Student: The target is a CoA-binding protein from Bacillota.

Target sequence: MSQHEWLEYKNWAVIGASEKNRSYGRKITQRLLDEGYNVIPVSRNYDTILGEKSYQKLTEYDGPIDVVDFVISPSIGIRILDDVIEKGIKKILLQPGSASAALIQKAKNHDIEVLESCVLVLLSEK

Starting binder: MNEEDEDDDEEELELLREMLEFIIEEIREILKNPENITPKQIRRLIRLAELYIEIREDFLELQ

Folding the sequences together gives this model.
């Protein structure tokens, strides 16, 4: 599957979403919302992000999730990957700075497709 | 928790730094073969440069 075909999926969780002004997590969340995606923000610090209900854990959201976008350190991300595995989600995007060899290998061991890219850059490639 | 807020700031700066480096590498890849750059790639360069400026402003503001 090409990297741009990932953008055809509509339900995106953002791990490391934030309401902090000028943060990368906020920018990703805003851009996905602006492009018409259904965005599920996941953050330990916020109840609402950009008008969307935010969840402290991925497993608290019971609706559909197609892609999980990681914008958080890989030491934290590898633990959150357990929630991705539990929910049976099969696609993760690792933003720059969010990848590690251990995280990627763990995802691949559970048949999770991994994309190392930036969703902002992918959206700009039209 | 308050420690998570401080970790978020330091983590955020590192993520922004990694994003800046990623954008630069995307630009370098397009410019690698300047004789083959298409109009579509030129438009992409413009958008990458605009994104770089935006992320750099975020990085400087958060420091």
């Amino acid at each position: 599957m090409s990297q741009h075909e990932w953008l055809e999926y509509k339900n995106w969780a953002v791990i490391g979403a934030s309401e902090k002004n000028r943060s990368y997590g906020r920018k990703i969340t805003q851009r996905l919302l602006d492009e018409g995606y259904n965005v599920i923000p996941v953050s330990r610090n916020y109840d609402t992000i950009l008008g969307e209900k935010s969840y402290q854990k991925l497993t608290e959201y019971d609706g559909p999730i197609d892609v999980v976008d990681f914008v958080i350190s890989p030491s934290i991300g590898i633990r959150i990957l357990d929630d991705v595995i539990e929910k049976g989600i099969k696609k993760i995007l690792l933003q720059p700075g969010s990848a590690s060899a251990a995280l990627i290998q763990k995802a691949k061991n559970h048949d999770i497709e991994v994309l190392e890219s930036c969703v902002l850059v992918l959206l700009s490639e039209k | 928790m308050n420690e998570e807020d401080e970790d978020d700031d330091e983590e955020e700066l590192e993520l922004l730094r990694e994003m800046l480096e990623f954008i630069i590498e995307e630009i370098r890849e397009i410019l690698k073969n300047p004789e083959n750059i298409t109009p579509k790639q030129i438009r992409r360069l413009i958008r990458l440069a605009e994104l770089y400026i935006e992320i750099r402003e975020d990085f400087l503001e958060l420091q």

Tutor: All structures and binding outcomes here are computed predictions, not laboratory measurements.

Student: What does p.Phe22Leu do to the binder?

Tutor: Phe22, in the binder's first helix, rests against the target's Pro96, Ser117, Cys118 and Val121. The variant comes out behind the starting design in the prediction, so Phe22 stays. Leucine reaches the same residues, but probably fills this largely nonpolar patch less fully than a broad aromatic ring.

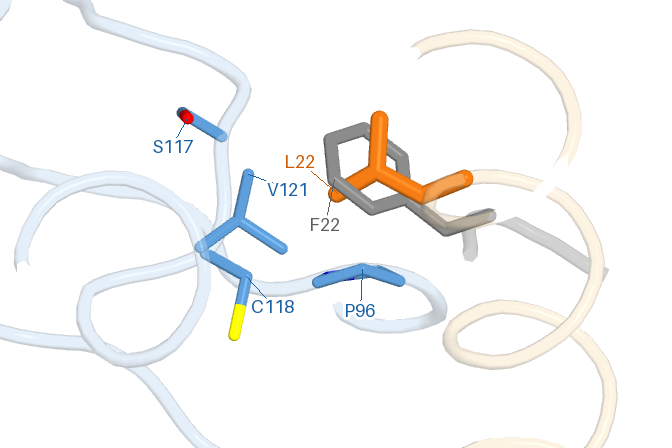
The mutation p.Phe22Leu, with the old side chain gray, the new one orange, and target residues Pro96, Ser117, Cys118 and Val121 blue. These views use one predicted model apiece and draw its polar contacts as dashes; the text counts only contacts that most of the models share.

Student: What about p.Glu61Gln, in the second helix?

Tutor: Glu61 lies against the target's Arg22. Predicted affinity is about the same, and the mutation is not kept. Glutamine still touches Arg22, and binder Met19 picks up target Leu120. The negative charge at position 61 seems dispensable.

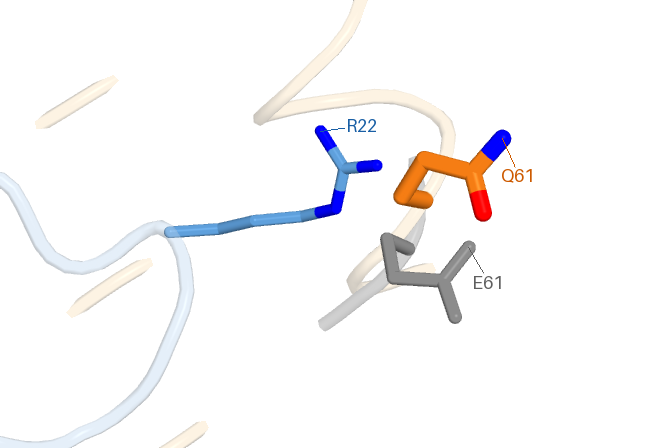
The mutation p.Glu61Gln beside target Arg22.

Student: And p.Glu11Asp?

Tutor: Glu11, in the first helix, only grazes the target's Ile76. The variant comes out level in silico and is set aside. The shorter aspartate has no lasting contact, which suggests that the original touch contributes little.

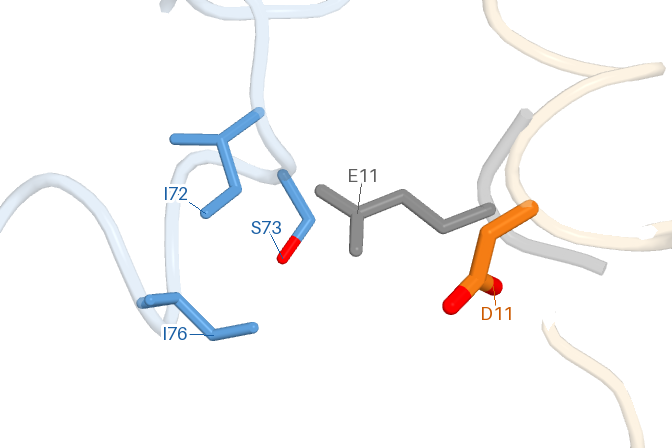
The mutation p.Glu11Asp, with target Ile72, Ser73 and Ile76.

Student: How does p.Leu15Thr fare?

Tutor: Leu15 extends from the first helix to the target's Val71, Ile72 and Gly97. The mutation is predicted to impair binding, so leucine stays. Threonine trades those partners for target Tyr24. It is probably too short and polar to cover the hydrophobic patch that leucine reaches.

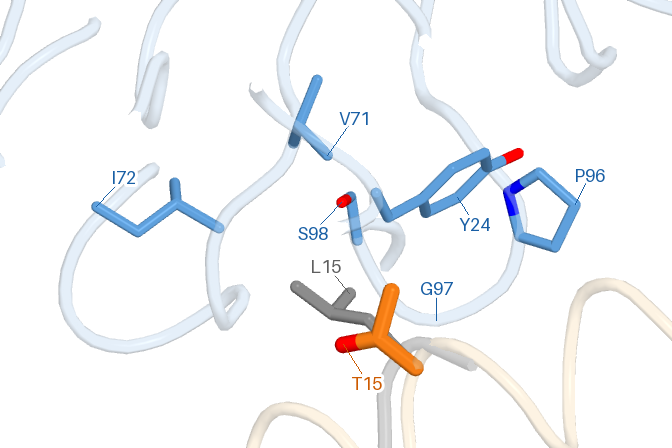
The mutation p.Leu15Thr among target Tyr24, Val71, Ile72 and Gly97.

Student: What happens with p.Arg47Lys?

Tutor: Arg47, in the second helix, leans on the target's Ser124 and hydrogen-bonds to its backbone. Predicted binding hardly moves, and arginine remains. Lysine keeps the packing without the hydrogen bond, so that bond appears to add little.

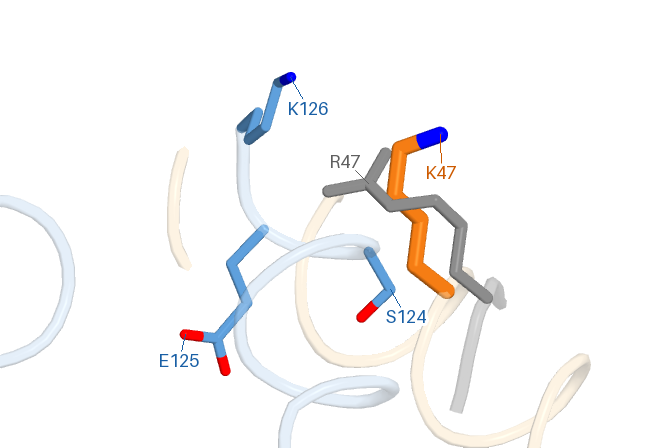
The mutation p.Arg47Lys near target Ser124, Glu125 and Lys126.

Student: What about p.Glu14Arg?

Tutor: Glu14 sits in the first helix with no lasting hold on the target. This variant outperforms the starting binder in silico and becomes the best design so far. Arginine meets the target's Gly97 and hydrogen-bonds to its backbone, while binder Glu12 stops packing against target Tyr24. The likely benefit is that arginine, unlike glutamate, can donate a hydrogen bond to a carbonyl in this target loop, and is long enough to reach it.

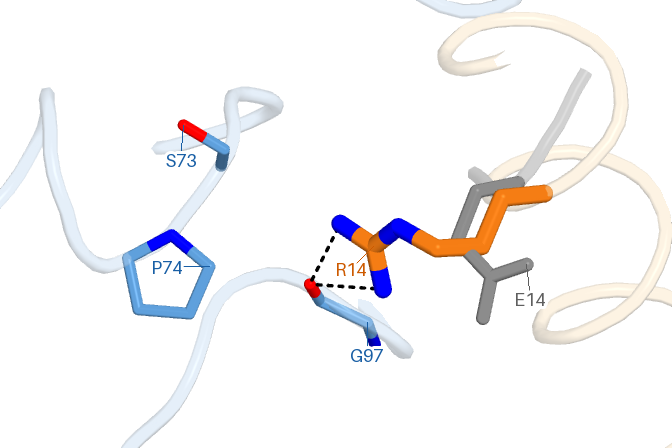
The mutation p.Glu14Arg, with target Ser73, Pro74 and Gly97.

Student: With Arg14 in place, what does p.Asn2Asp do?

Tutor: Asn2 is in the binder's opening loop and has no steady partner on the target. The prediction is essentially unchanged, so the mutation is dropped. Aspartate finds no partner either, presumably being too far away.

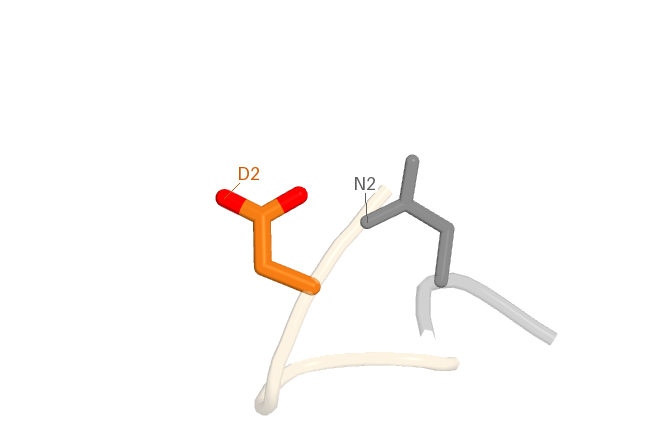
The mutation p.Asn2Asp, with no target residue near enough to draw.

Student: And p.Ile23Pro?

Tutor: Ile23, in the first helix, just brushes the target's Val121. Predicted affinity falls sharply, and isoleucine stays. Proline makes no stable target contact, while binder Arg47 now touches target Glu125 and binder Glu26 no longer sits close to that like charge. Those shifts hardly explain so large a loss. Proline lacks the backbone amide hydrogen that a helix relies on, so it probably distorts the helix right beside Phe22.

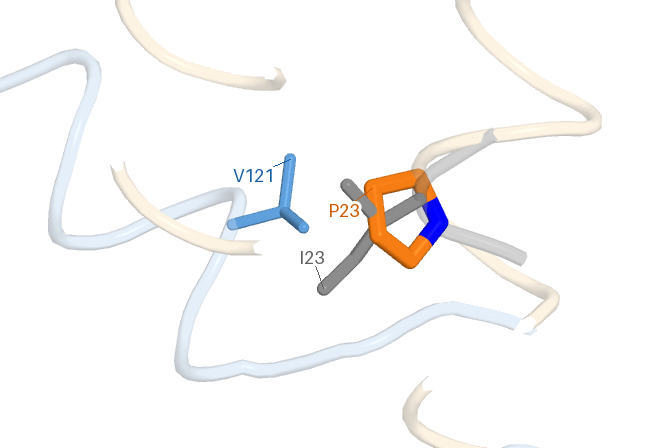
The mutation p.Ile23Pro beside target Val121.

Student: What comes of p.Leu48Met?

Tutor: Leu48, in the second helix, sits against the target's Val121. The variant roughly ties with the best design so far in the prediction and is not adopted. Methionine only skims Val121, and binder Glu26 again loses its closeness to target Glu125. Snug packing here may not be essential.

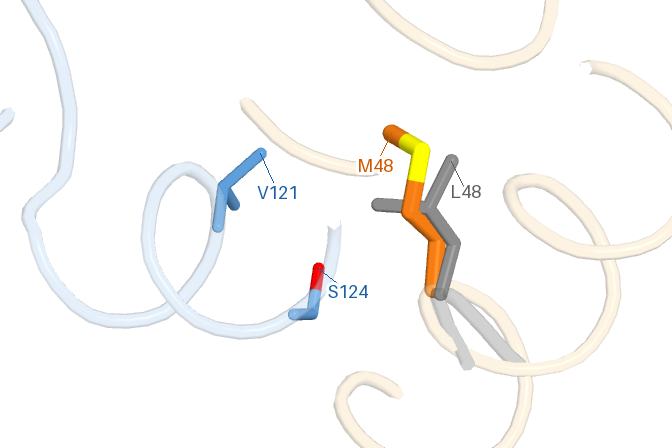
The mutation p.Leu48Met, with target Val121 and Ser124.

Student: Back at Ile23, with its light touch on target Val121, what does p.Ile23Ala do?

Tutor: Predicted affinity holds steady, and Ile23 is retained. Alanine has no lasting target contact, the shifts around target Glu125 match those seen with proline, and binder Phe22 loses target Ser117 and Val121. Since a small, helix-friendly residue is tolerated, proline's penalty more likely comes from the backbone than from losing isoleucine's bulk.

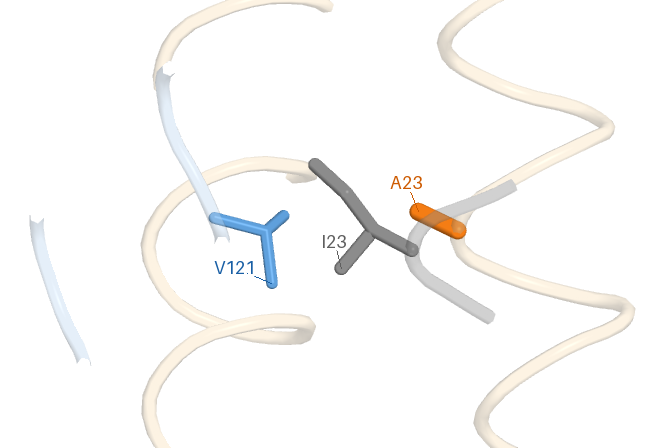
The mutation p.Ile23Ala beside target Val121.

Student: How about p.Glu61Tyr, where the glutamate rests on target Arg22?

Tutor: It comes out neither ahead nor behind in the prediction, so it is left out. Tyrosine keeps that contact and hydrogen-bonds to target Asn21. Binder Leu62 also reaches Arg22, and binder Glu26 is no longer near target Glu125. Added contacts at this helix end may be too exposed to matter much.

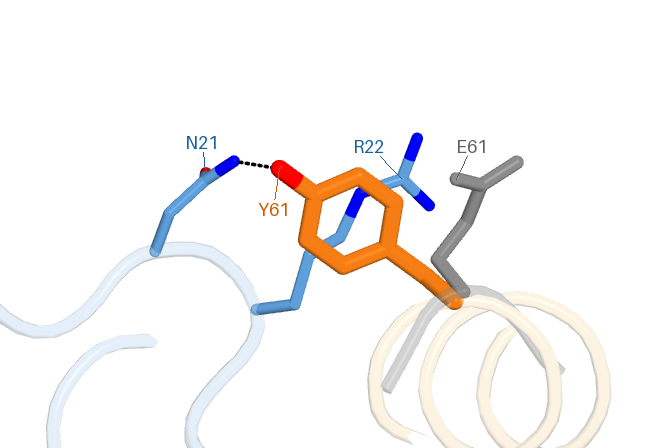
The mutation p.Glu61Tyr, with target Asn21 and Arg22.

Student: What does p.Glu12Ile change?

Tutor: Glu12, in the first helix, touches the target's Ser23 and hydrogen-bonds to the backbone of its Tyr24. Modelled binding is much the same, and glutamate stays. Isoleucine gives up the bond and lies against target Lys20 and Ser23. Among other shifts, binder Asp5 gains a hydrogen bond to target Asn45, while binder Arg14 loses its packing against target Gly97. The gains and losses may cancel.

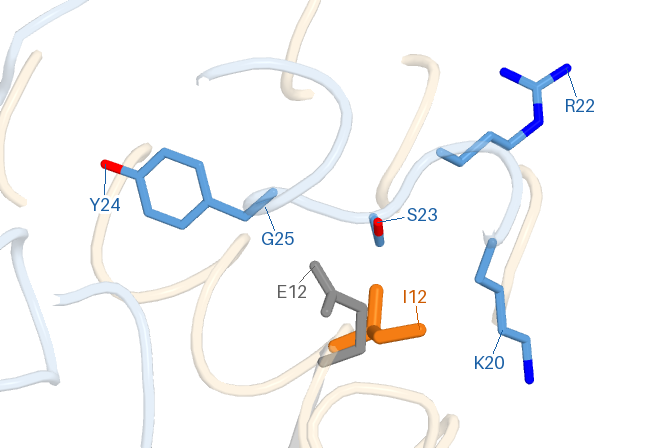
The mutation p.Glu12Ile near target Lys20, Ser23 and Tyr24.

Student: And p.Met19Ala?

Tutor: Met19, in the first helix, contacts the target's Tyr24, Pro96 and Cys118. Predicted affinity rises, so Ala19 joins Arg14 in the best design so far. Alanine keeps only Tyr24, which binder Leu15 now touches too, and binder Glu54 stops packing against target Lys27. The contacts alone do not explain the gain. Perhaps methionine crowds this spot, whereas alanine favors the helix and lets it settle against the target.

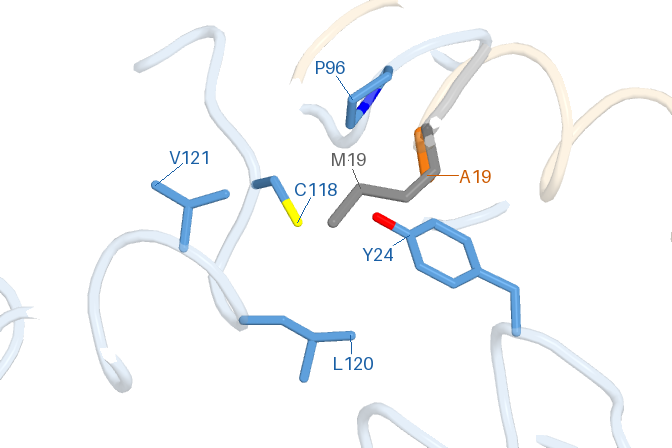
The mutation p.Met19Ala among target Tyr24, Pro96 and Cys118.

Student: What does p.Asn2Asp do on this new background?

Tutor: Asn2 still has no steady contact from its loop. Once more the predicted effect is negligible, and asparagine remains. Aspartate does not engage the target either, consistent with a position outside the interface.

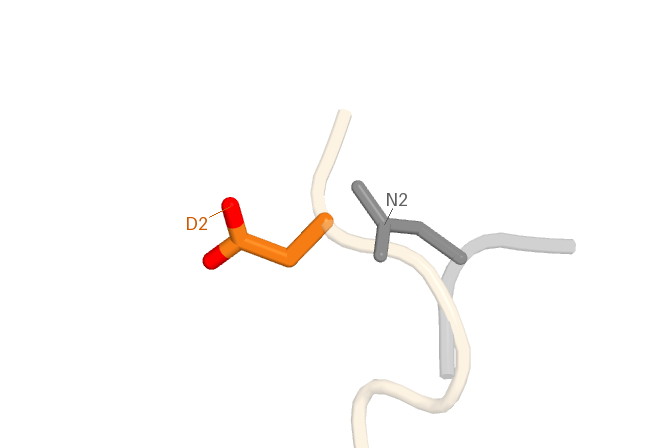
The mutation p.Asn2Asp, with the old binder laid onto the new pose and no target residue near enough to draw.

Student: What about p.Glu26Arg?

Tutor: Glu26, in the first helix, has no stable target contact at this stage, though it lies near the target's Glu125 in some earlier models. The mutation is predicted to improve binding and is carried forward. Arginine forms a salt bridge with Glu125 and rests on target Val121, while binder Leu48 also reaches Glu125. Merely losing the closeness of the glutamates brings no gain in earlier variants, so the new attraction and packing are the likely cause.

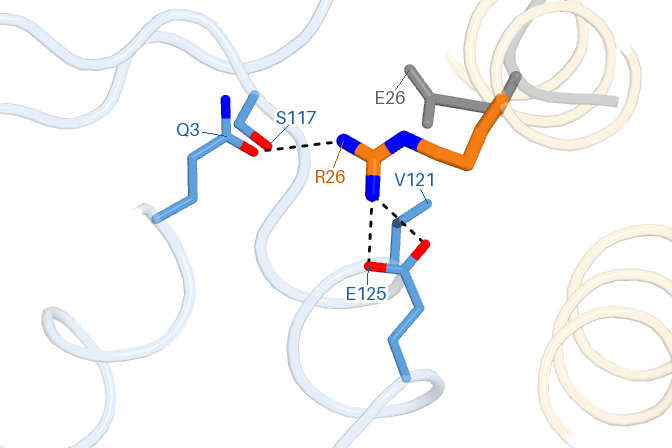
The mutation p.Glu26Arg, with target Gln3, Ser117, Val121 and Glu125.

Student: How does p.Leu48Thr compare?

Tutor: Leu48 now touches the target's Val121 and Glu125. In silico the variant is on a par with the best design so far, which keeps its leucine. Threonine only grazes target Ser124 and Glu125. Far away, binder Glu6 gains hydrogen bonds to target Ser43 and Arg44, and binder Asp7 to target Ser18. Position 48 looks tolerant, although those bonds could mask a loss.

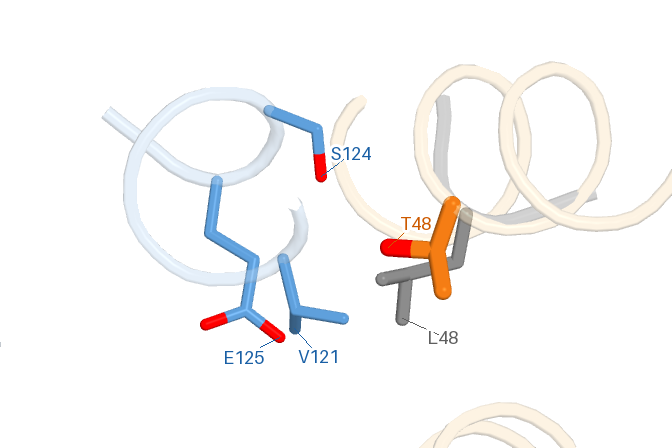
The mutation p.Leu48Thr near target Val121, Ser124 and Glu125.

Student: And p.Phe59Tyr?

Tutor: Phe59, in the second helix, makes no sustained contact with the target. Predicted affinity stays about where it is, and the mutation is not taken up. Tyrosine makes none either, so its hydroxyl apparently has nothing to offer the interface.

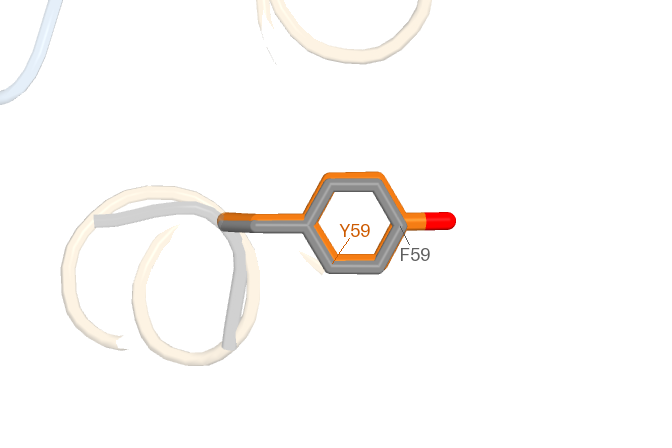
The mutation p.Phe59Tyr, with no target residue near enough to draw.

Student: What happens with p.Glu61Ile, again at the contact with target Arg22?

Tutor: The prediction shows no clear difference, so Glu61 stays. Isoleucine also lies against Arg22. Binder Glu6 picks up target Ser43, Arg44 and Ile72, while binder Leu15 loses target Tyr24. With glutamine, tyrosine and isoleucine all tolerated, position 61 seems to need no particular chemistry.

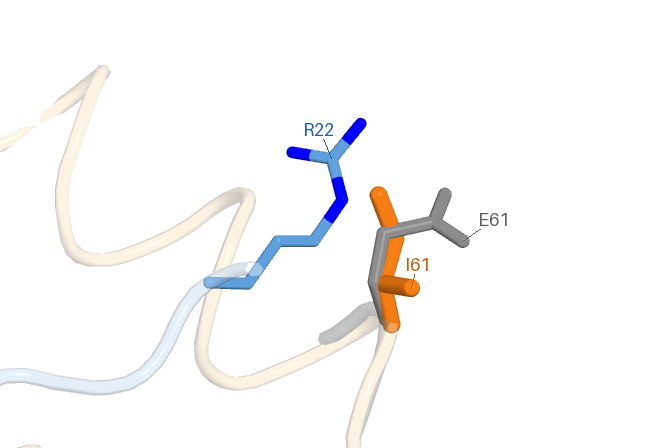
The mutation p.Glu61Ile beside target Arg22.

Student: Which design is best overall?

Tutor: The one carrying p.Glu14Arg + p.Met19Ala + p.Glu26Arg. It comes out far ahead of the start in the prediction, and its interface is modelled with confidence.

Final binder: MNEEDEDDDEEELRLLREALEFIIERIREILKNPENITPKQIRRLIRLAELYIEIREDFLELQ

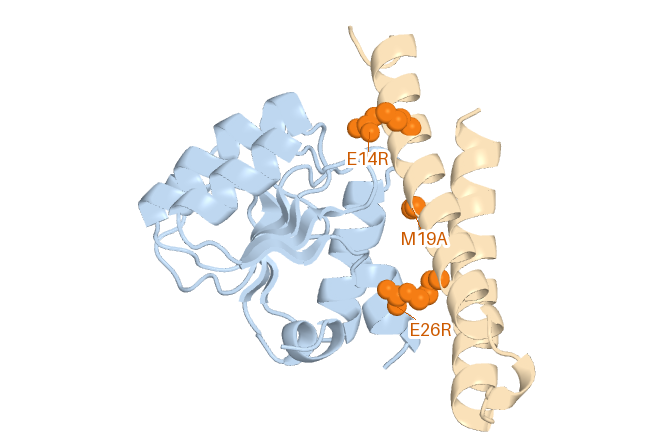
The final complex, with the target pale blue, the binder pale orange, and side chains that differ from the start as orange spheres.

Student: So what does this target want from a binder?

Tutor: The predictions favor a first helix with side chains sized to each spot. That means leucine at 15 against target Tyr24, Val71 and Gly97, a small alanine at 19 beside target Tyr24, and an aromatic ring at 22 over target Pro96, Ser117, Cys118 and Val121. They favor arginines flanking this nonpolar stretch, at 14 for the target's Gly97 backbone and at 26 for its Glu125.

In the model, binder Leu16 also covers target Tyr24, and binder Leu51 covers target Leu120 and Val121. Acidic binder residues meet the target's basic ones: Asp9 with Lys20, Glu54 with Lys27, and Asp58 with Arg22 and Lys27. No variant tests these positions, so their importance is inferred.

Binder positions 2, 11, 12, 47, 48, 59 and 61 accept the substitutions tried without predicted gain, even where contacts are added. The predictions argue against a short polar residue at 15, against trading the ring at 22 for leucine, and most strongly against proline within the helix at 23.